# Reading an antibody interface on a DUF4087 protein

The surface this antibody Fv covers combines hydrophobic strand residues with a loop rich in charged and aromatic side chains. It belongs to a DUF4087 domain-containing protein from Gammaproteobacteria. All structures and binding effects here are predictions, not measurements.

Target: MKYFVILVSCIIIFSLWPSWSDGPYEVYWIDGEKSLGYSLGEGAYIRRIESPRKMEANEKYISMYACPDDSCGFYYIDKTKDHQFAEASEFVFGPYTKAKFMELQQTMLLPKLDTE

Starting binder: VH: DVQLQESGPSLVKPSQTLSLTCSVTGDSISSGIWSWIRKFPGNRLEYMGIVLNSRITLYNPSLKSRISITRDTSKNQYYLDLNSVTTEDTATYYCANKNFRYWGQGTLVTVSA VL: DIVLTQSPATLSVTPGNSVSLSCRASQSVGLLLHWYQQKSHESPRLLIKYASELESGIPSRFSGSGSGTDFTLSINSVETEDFGMYFCQQVSSSLVTFGGGTKLEIK

Modelled complex:
Amino acid sequence: MKYFVILVSCIIIFSLWPSWSDGPYEVYWIDGEKSLGYSLGEGAYIRRIESPRKMEANEKYISMYACPDDSCGFYYIDKTKDHQFAEASEFVFGPYTKAKFMELQQTMLLPKLDTE
Amino acid sequence: DVQLQESGPSLVKPSQTLSLTCSVTGDSISSGIWSWIRKFPGNRLEYMGIVLNSRITLYNPSLKSRISITRDTSKNQYYLDLNSVTTEDTATYYCANKNFRYWGQGTLVTVSA
Amino acid sequence: DIVLTQSPATLSVTPGNSVSLSCRASQSVGLLLHWYQQKSHESPRLLIKYASELESGIPSRFSGSGSGTDFTLSINSVETEDFGMYFCQQVSSSLVTFGGGTKLEIK
């Protein structure tokens, strides 16, 4: 009984959190479609990228592997200047090939993605 | 290029509703954030609010009880309604896109008896 | 609300001289500060975005600097077409605010 109550409480707490977030950036779902958005509060988002699969963040950047329109590539977001009134094209960069993105990771210190 | 054009009455009586239209060409309002800003006599600029592609609105709290921003994507227009106006609402009203890069030419609205 | 205080309120300058306009925020806005010019009977025109990025089509005599709470717009060798109002704007918070403006006028 005690362990069952603890387990249920943990499941409830875990299931209320977004699947991924970093400050104002959150993964959300509309009609079975996954997106990464910039939160405006109160459940409103401006989409930054469609169909994200892998994401890692540091203080300045978000590195992503995403497949908008079923075309996969590597992307990054520059968080230092992005804001709720910005268009996604201003601070979302990509798509890049893996080779090009690995070069950018090293020169810009982008967060490393778990590619394994 | 994106162009915005405000239209509506230039004179509104106190206690009435001020209603303006922003007509947009060169881009679709079905996506993005679309805003209203006003400039008072004395050159003070005030952000009024926005409407999103999902019909979600965010308003300046000082106007929240009186303001409504709506859109009609079939006409590529969005609208400002400001209720219960006073002479203090006399201003030049601008529409602008979400990053405030493109502005309409502005329309002066005078609130007077 | 984030208050933007611009100084001076009016700046008189002889063409050919350089000027600096100040904008101070009541709390940090990071780099999320823009500068606009507004001439009589015209709409605001974006000059500088994100504190220091010159907008396409704006002459290189305009530059911006600063971060956090203190920002400067500089005009190197003022030309006659530069006279008018200058506003700063922050987009850091959900409530966008503008400074009270600086009038640049001929001395």

Binder residues are marked HC (heavy chain) or LC (light chain) and numbered sequentially along each chain; unmarked residues are the target's. Each candidate is compared with the parent sequence, the best design so far.

## LC L32E and LC S92L

Q: LC Leu32 in CDR-L1 rests against Lys81 and His83, while LC Ser92 grazes Gln84. What's the predicted binding outcome of L32E with S92L?

A: A large reduction. No reliable pose emerges. Placing a charge where leucine packs may be costly, though either substitution could be responsible.

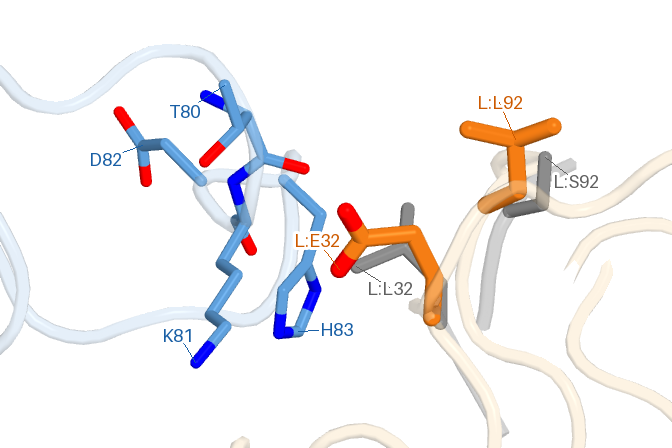
LC L32E and S92L, overlaid on the parent's pose near Lys81 and His83, with old side chains gray, new ones orange and target residues blue. These views use one predicted model apiece and draw its polar contacts as dashes; the text follows the consensus of the predictions, so the two can differ.

## LC K49N and LC Y50V

Q: Framework LC Lys49 makes no lasting contact. LC Tyr50 in CDR-L2 touches Lys81, His83 and Phe91, hydrogen-bonding to His83 and Glu90. Is K49N with Y50V predicted to bind better or worse than the parent sequence?

A: Better, and both substitutions carry forward. LC Asn49 hydrogen-bonds to Glu90, and LC Val50 still touches Lys81 and Phe91. HC Asn99 gains Ala86, and HC Arg101 forms salt bridges with Glu87 and Glu90. The smaller side chains may let CDR-H3 settle against the acidic loop.

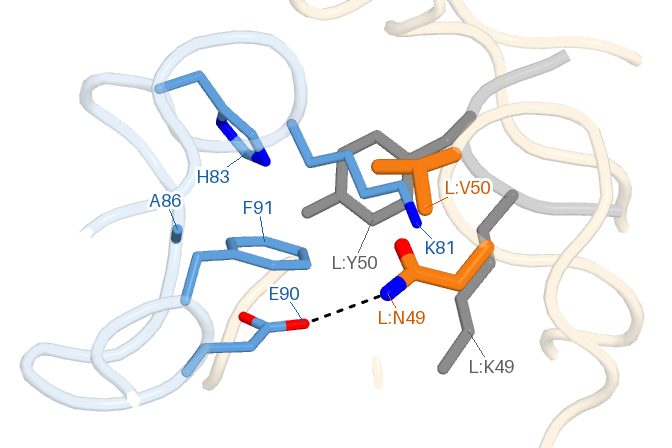
LC K49N and Y50V beside Lys81, His83, Glu90 and Phe91.

## HC L52G and LC S94Y

Q: HC Leu52 in CDR-H2 covers Leu40 and Ile46; LC Ser94 brushes Gln84 and Phe85. Does L52G with S94Y sacrifice predicted binding strength?

A: Yes, severely, and no convincing pose remains. Glycine offers the hydrophobic strands no side chain, while tyrosine may crowd the loop.

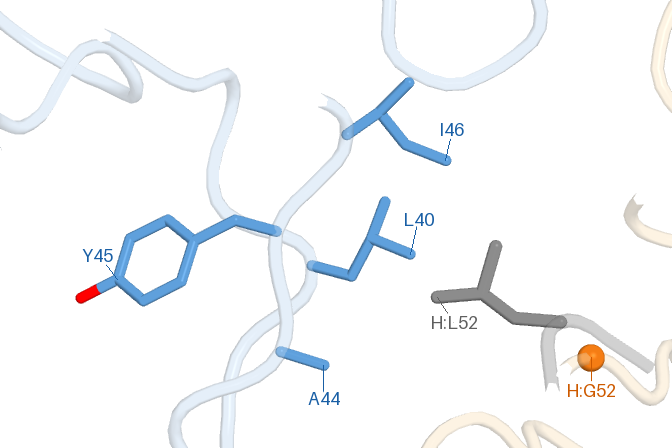
HC L52G beside Leu40, Ala44 and Ile46.

## HC R101A and LC L31Q

Q: HC Arg101 in CDR-H3 pairs with Glu87 and Glu90, and LC Leu31 leans on Lys81. Is R101A with L31Q a predicted upgrade?

A: No, it's a downgrade. HC Ala101 has no persistent contact, while LC Gln31 hydrogen-bonds to Thr80. That bond probably cannot repay the lost charge pairing and packing.

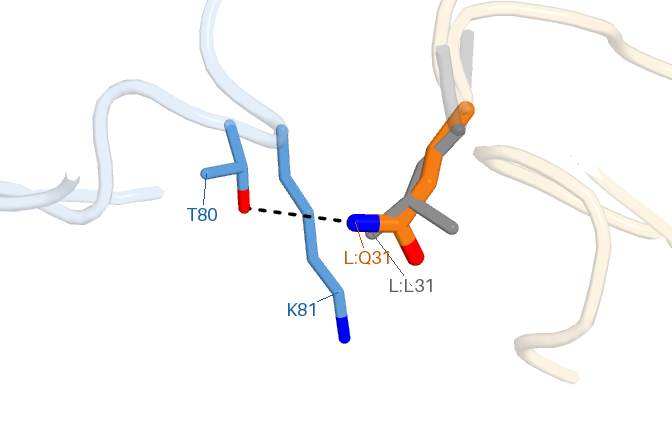
LC L31Q beside Thr80 and Lys81.

## HC K98H and LC N49W

Q: I'm deciding whether to order K98H with N49W. HC Lys98 lies against Glu87, and LC Asn49 hydrogen-bonds to Glu90. Should I expect better or worse binding?

A: Worse; predicted binding drops. HC His98 touches Ile46, Gln84 and Phe85 and bonds to the Gln84 backbone. LC Trp49 meets Glu90 and Phe91 without the hydrogen bond. HC Asn99 moves from Ala86 to Glu87, HC Ile50 loses Phe85, and HC Leu52 loses Ile46. The new rings seem to displace existing packing.

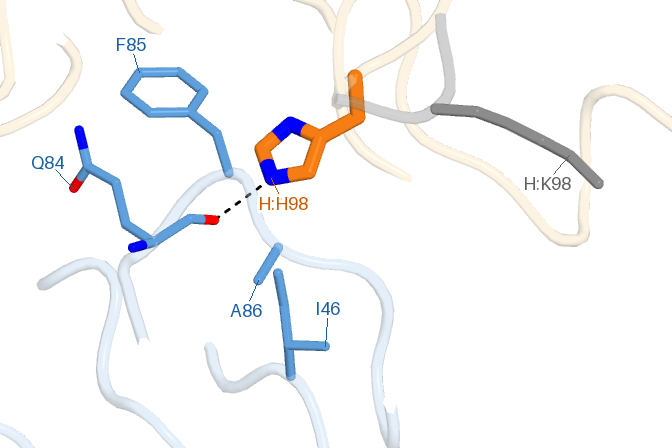
HC K98H near Ile46, Gln84 and Phe85, with the old binder overlaid on the new pose.

## HC L52I and HC N99Y

Q: HC Leu52 touches Leu40 and Ile46. HC Asn99 in CDR-H3 hydrogen-bonds to His83 and contacts Ala86. What's the predicted outcome of L52I with N99Y?

A: A large reduction. HC Ile52 retains only Leu40. HC Tyr99 spreads over Phe85, Ala86 and Glu87 without the hydrogen bond, and HC Tyr47 loses Phe85. The ring may be too bulky for this spot.

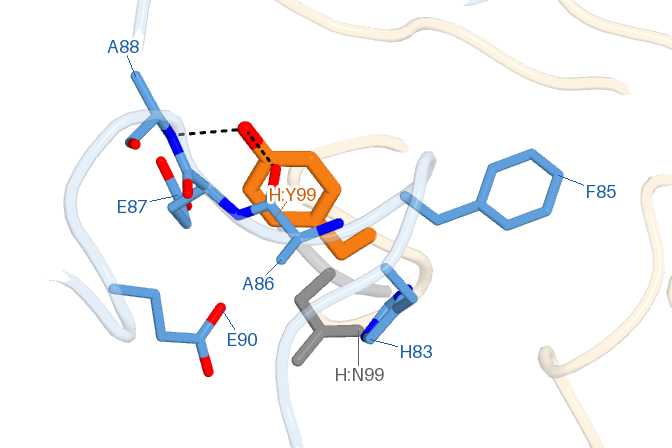
HC N99Y beside His83, Phe85, Ala86 and Glu87.

## HC I33V and LC L32H

Q: HC Ile33 in CDR-H1 meets Ile46, and LC Leu32 meets Lys81 and His83. Tell me whether I33V with L32H leaves predicted binding better or worse.

A: Much worse, with no dependable pose. Valine shortens the reach toward Ile46, and histidine puts a polar ring in leucine's place. Either could undermine packing.

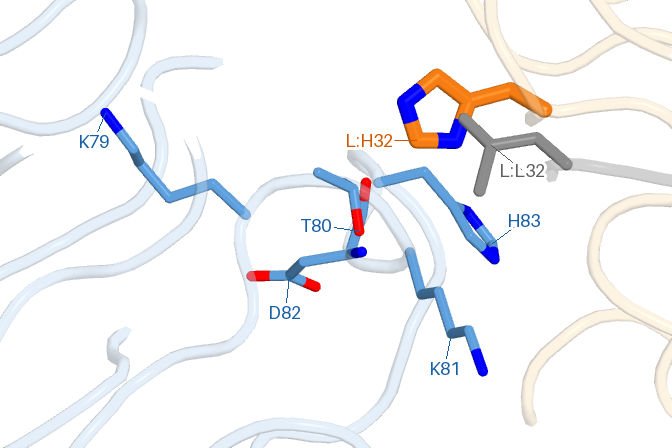
LC L32H beside Lys81 and His83.

## HC L52F and HC L58G

Q: In CDR-H2, HC Leu52 sits on Leu40 and Ile46, while HC Leu58 only skims Leu40. Does L52F with L58G sacrifice predicted strength?

A: No, strength improves, and this becomes the parent sequence. HC Phe52 spans Leu40, Ala44 and Ile46. HC Gly58 makes no regular contact, and HC Ile50 loses Phe85. Broader hydrophobic coverage may help, though glycine's share is unknown.

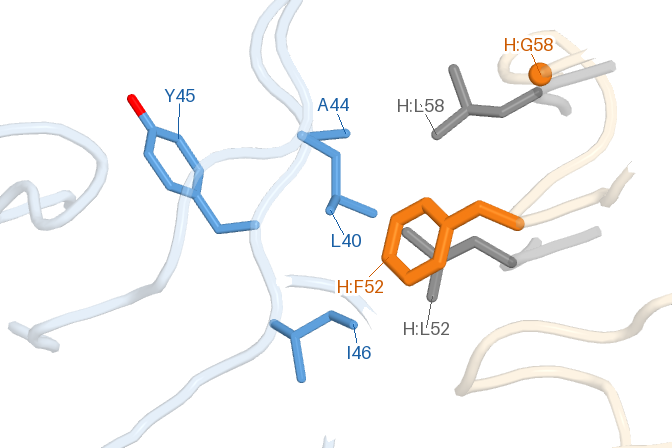
HC L52F and L58G beside Leu40, Ala44 and Ile46.

## HC R101H and LC V91N

Q: HC Arg101 forms salt bridges with Glu87 and Glu90; LC Val91 in CDR-L3 nestles against His83 and Phe85. Is R101H with V91N a predicted upgrade?

A: No, it's a steep downgrade, and the pose becomes uncertain. Mostly neutral histidine is likely a poor partner for the glutamates, and polar asparagine a poor neighbor for Phe85.

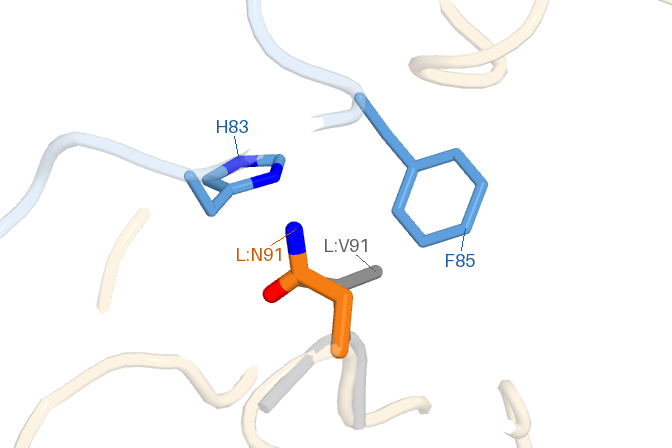
LC V91N near His83 and Phe85, with the candidate overlaid on the parent's pose.

## HC I33L and HC N99S

Q: HC Ile33 now touches Leu40, Ile46 and Phe85. HC Asn99 contacts Ala86, hydrogen-bonds to Glu90 and bonds backbone to backbone with Phe85. If I order I33L with N99S, should I expect better or worse binding?

A: Better; predicted binding improves, and both substitutions are kept. HC Leu33 holds only Ile46. HC Ser99 and HC Asn97 hydrogen-bond to Glu87, while HC Lys98 gains Ile46 and takes over the Glu87 salt bridge from HC Arg101. HC Phe52 loses Ala44. The polar network around Glu87 plausibly outweighs the losses.

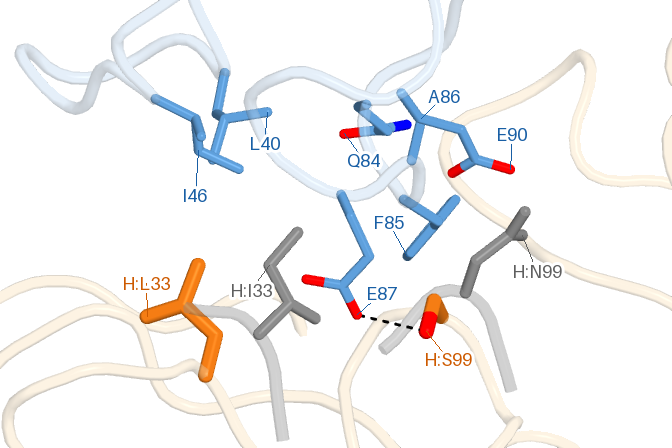
HC I33L and N99S near Ile46, Phe85 and Glu87.

## HC S99T and LC S93L

Q: HC Ser99 hydrogen-bonds to Glu87, and LC Ser93 in CDR-L3 lightly touches Gln84 and Phe85. What's the predicted outcome of S99T with S93L?

A: A large reduction. HC Thr99 contacts Ala86 and Glu87 without the hydrogen bond. HC Asn97 also loses its Glu87 bond, and HC Lys98 leaves Ile46. LC Leu93 remains marginal. Threonine's extra methyl may disturb the network, though the leucine could contribute.

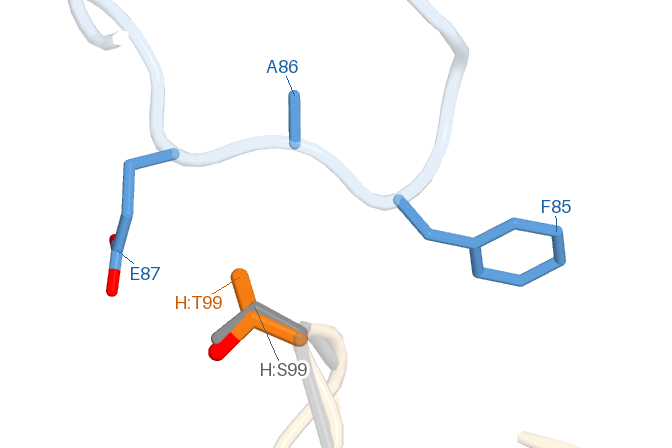
HC S99T beside Phe85, Ala86 and Glu87.

## HC I56R and LC E53W

Q: HC Ile56 in CDR-H2 rests on Glu42 and Ala44; LC Glu53 in CDR-L2 forms a salt bridge with Lys81. Tell me whether I56R with E53W leaves predicted binding better or worse.

A: Worse. HC Arg56 pairs with Glu42 but leaves Ala44. LC Trp53 touches Lys81, Phe91 and Phe93 but cannot balance the lysine's charge. The original arrangement apparently suits both sites better taken together.

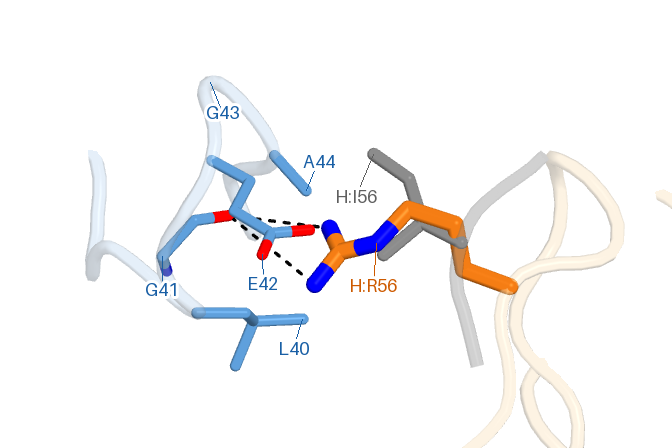
HC I56R beside Glu42 and Ala44.

## HC F52I and LC N49Y

Q: HC Phe52 now touches just Leu40, and LC Asn49 hydrogen-bonds to Glu90. Does F52I with N49Y sacrifice predicted strength?

A: No, strength is roughly preserved, and the parent sequence stays. HC Ile52 keeps Leu40, LC Tyr49 trades Glu90 for Phe91, and LC Leu31 gains Thr80. New packing may offset the lost bond. This tolerance of isoleucine also suggests that HC N99Y drove the earlier drop with L52I.

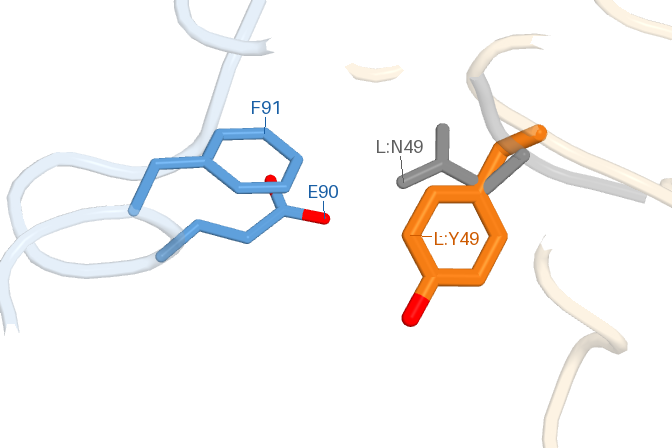
LC N49Y beside Glu90 and Phe91.

## LC L32Y and LC S94R

Q: LC Leu32 lies against Lys81 and His83, and LC Ser94 grazes Gln84 and Phe85. Is L32Y with S94R a predicted upgrade?

A: No, it's a major downgrade, with no trustworthy pose. Both larger side chains may crowd the loop. Each position has fared poorly before, but always alongside another substitution.

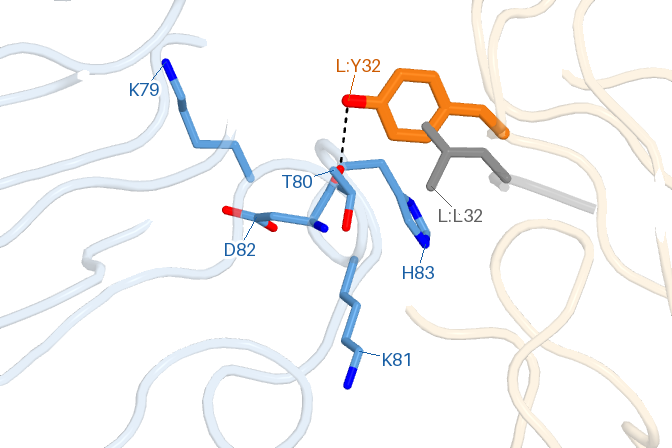
LC L32Y beside Lys81 and His83.

## HC F100I and LC S93H

Q: I'm considering F100I with S93H. HC Phe100 in CDR-H3 sits against Phe85, and LC Ser93 skims Gln84 and Phe85. Should I expect better or worse binding?

A: Much worse; predicted binding falls sharply. Neither new residue holds a contact. HC Lys98 loses Ile46, although HC Leu33 gains Leu40 and HC Arg101 regains Glu87. Losing the aromatic partner of Phe85 is a plausible cause.

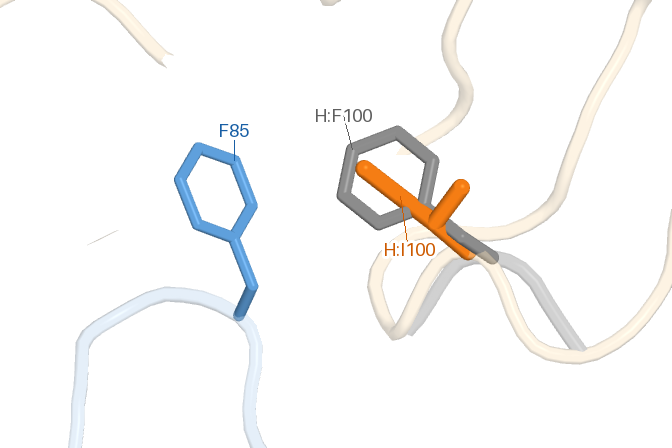
HC F100I beside Phe85.

## The resulting design

The best design carries HC I33L, L52F, L58G and N99S with LC K49N and Y50V. It is predicted to bind far better than the start, with moderate confidence in the interface.

Final binder: VH: DVQLQESGPSLVKPSQTLSLTCSVTGDSISSGLWSWIRKFPGNRLEYMGIVFNSRITGYNPSLKSRISITRDTSKNQYYLDLNSVTTEDTATYYCANKSFRYWGQGTLVTVSA VL: DIVLTQSPATLSVTPGNSVSLSCRASQSVGLLLHWYQQKSHESPRLLINVASELESGIPSRFSGSGSGTDFTLSINSVETEDFGMYFCQQVSSSLVTFGGGTKLEIK

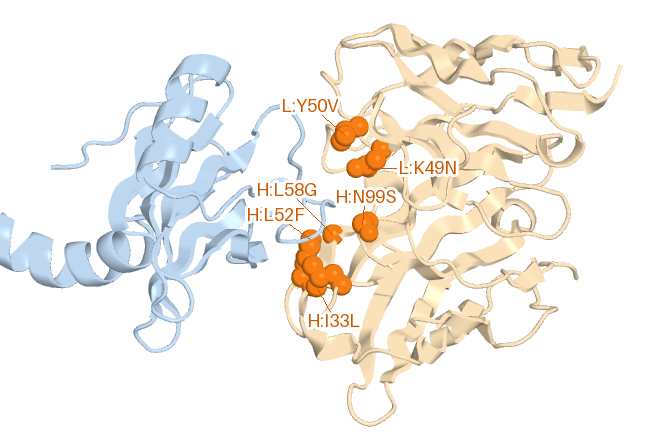
The final complex, with the target pale blue, the binder pale orange and changed side chains as orange spheres.

## What this target wants

Because substitutions came in pairs, individual preferences are inferences. The predictions favor hydrophobic cover for the strands: HC Leu33 on Ile46, phenylalanine or possibly isoleucine at HC 52 on Leu40, and HC Ile56 on Ala44. Phe85 appears to want aromatic HC Phe100, supported by LC Val91 and LC Val96.

At the acidic end of the loop, they favor polar and positive partners: HC Asn97, HC Lys98 and a small HC Ser99 for Glu87, and HC Arg101 for Glu90. LC Asn49 also serves Glu90, though tyrosine there seems tolerable. Lys81 suits packing from LC Leu31, LC Leu32 and LC Val50, plus the negative charge of LC Glu53.

The predictions argue against replacing LC Leu32 with charged or aromatic residues, enlarging the serines at LC 92 to 94, and placing threonine or tyrosine at HC 99. They also disfavor removing the charge at HC 101 or stripping nonpolar side chains from around Leu40, Ile46 and Phe85.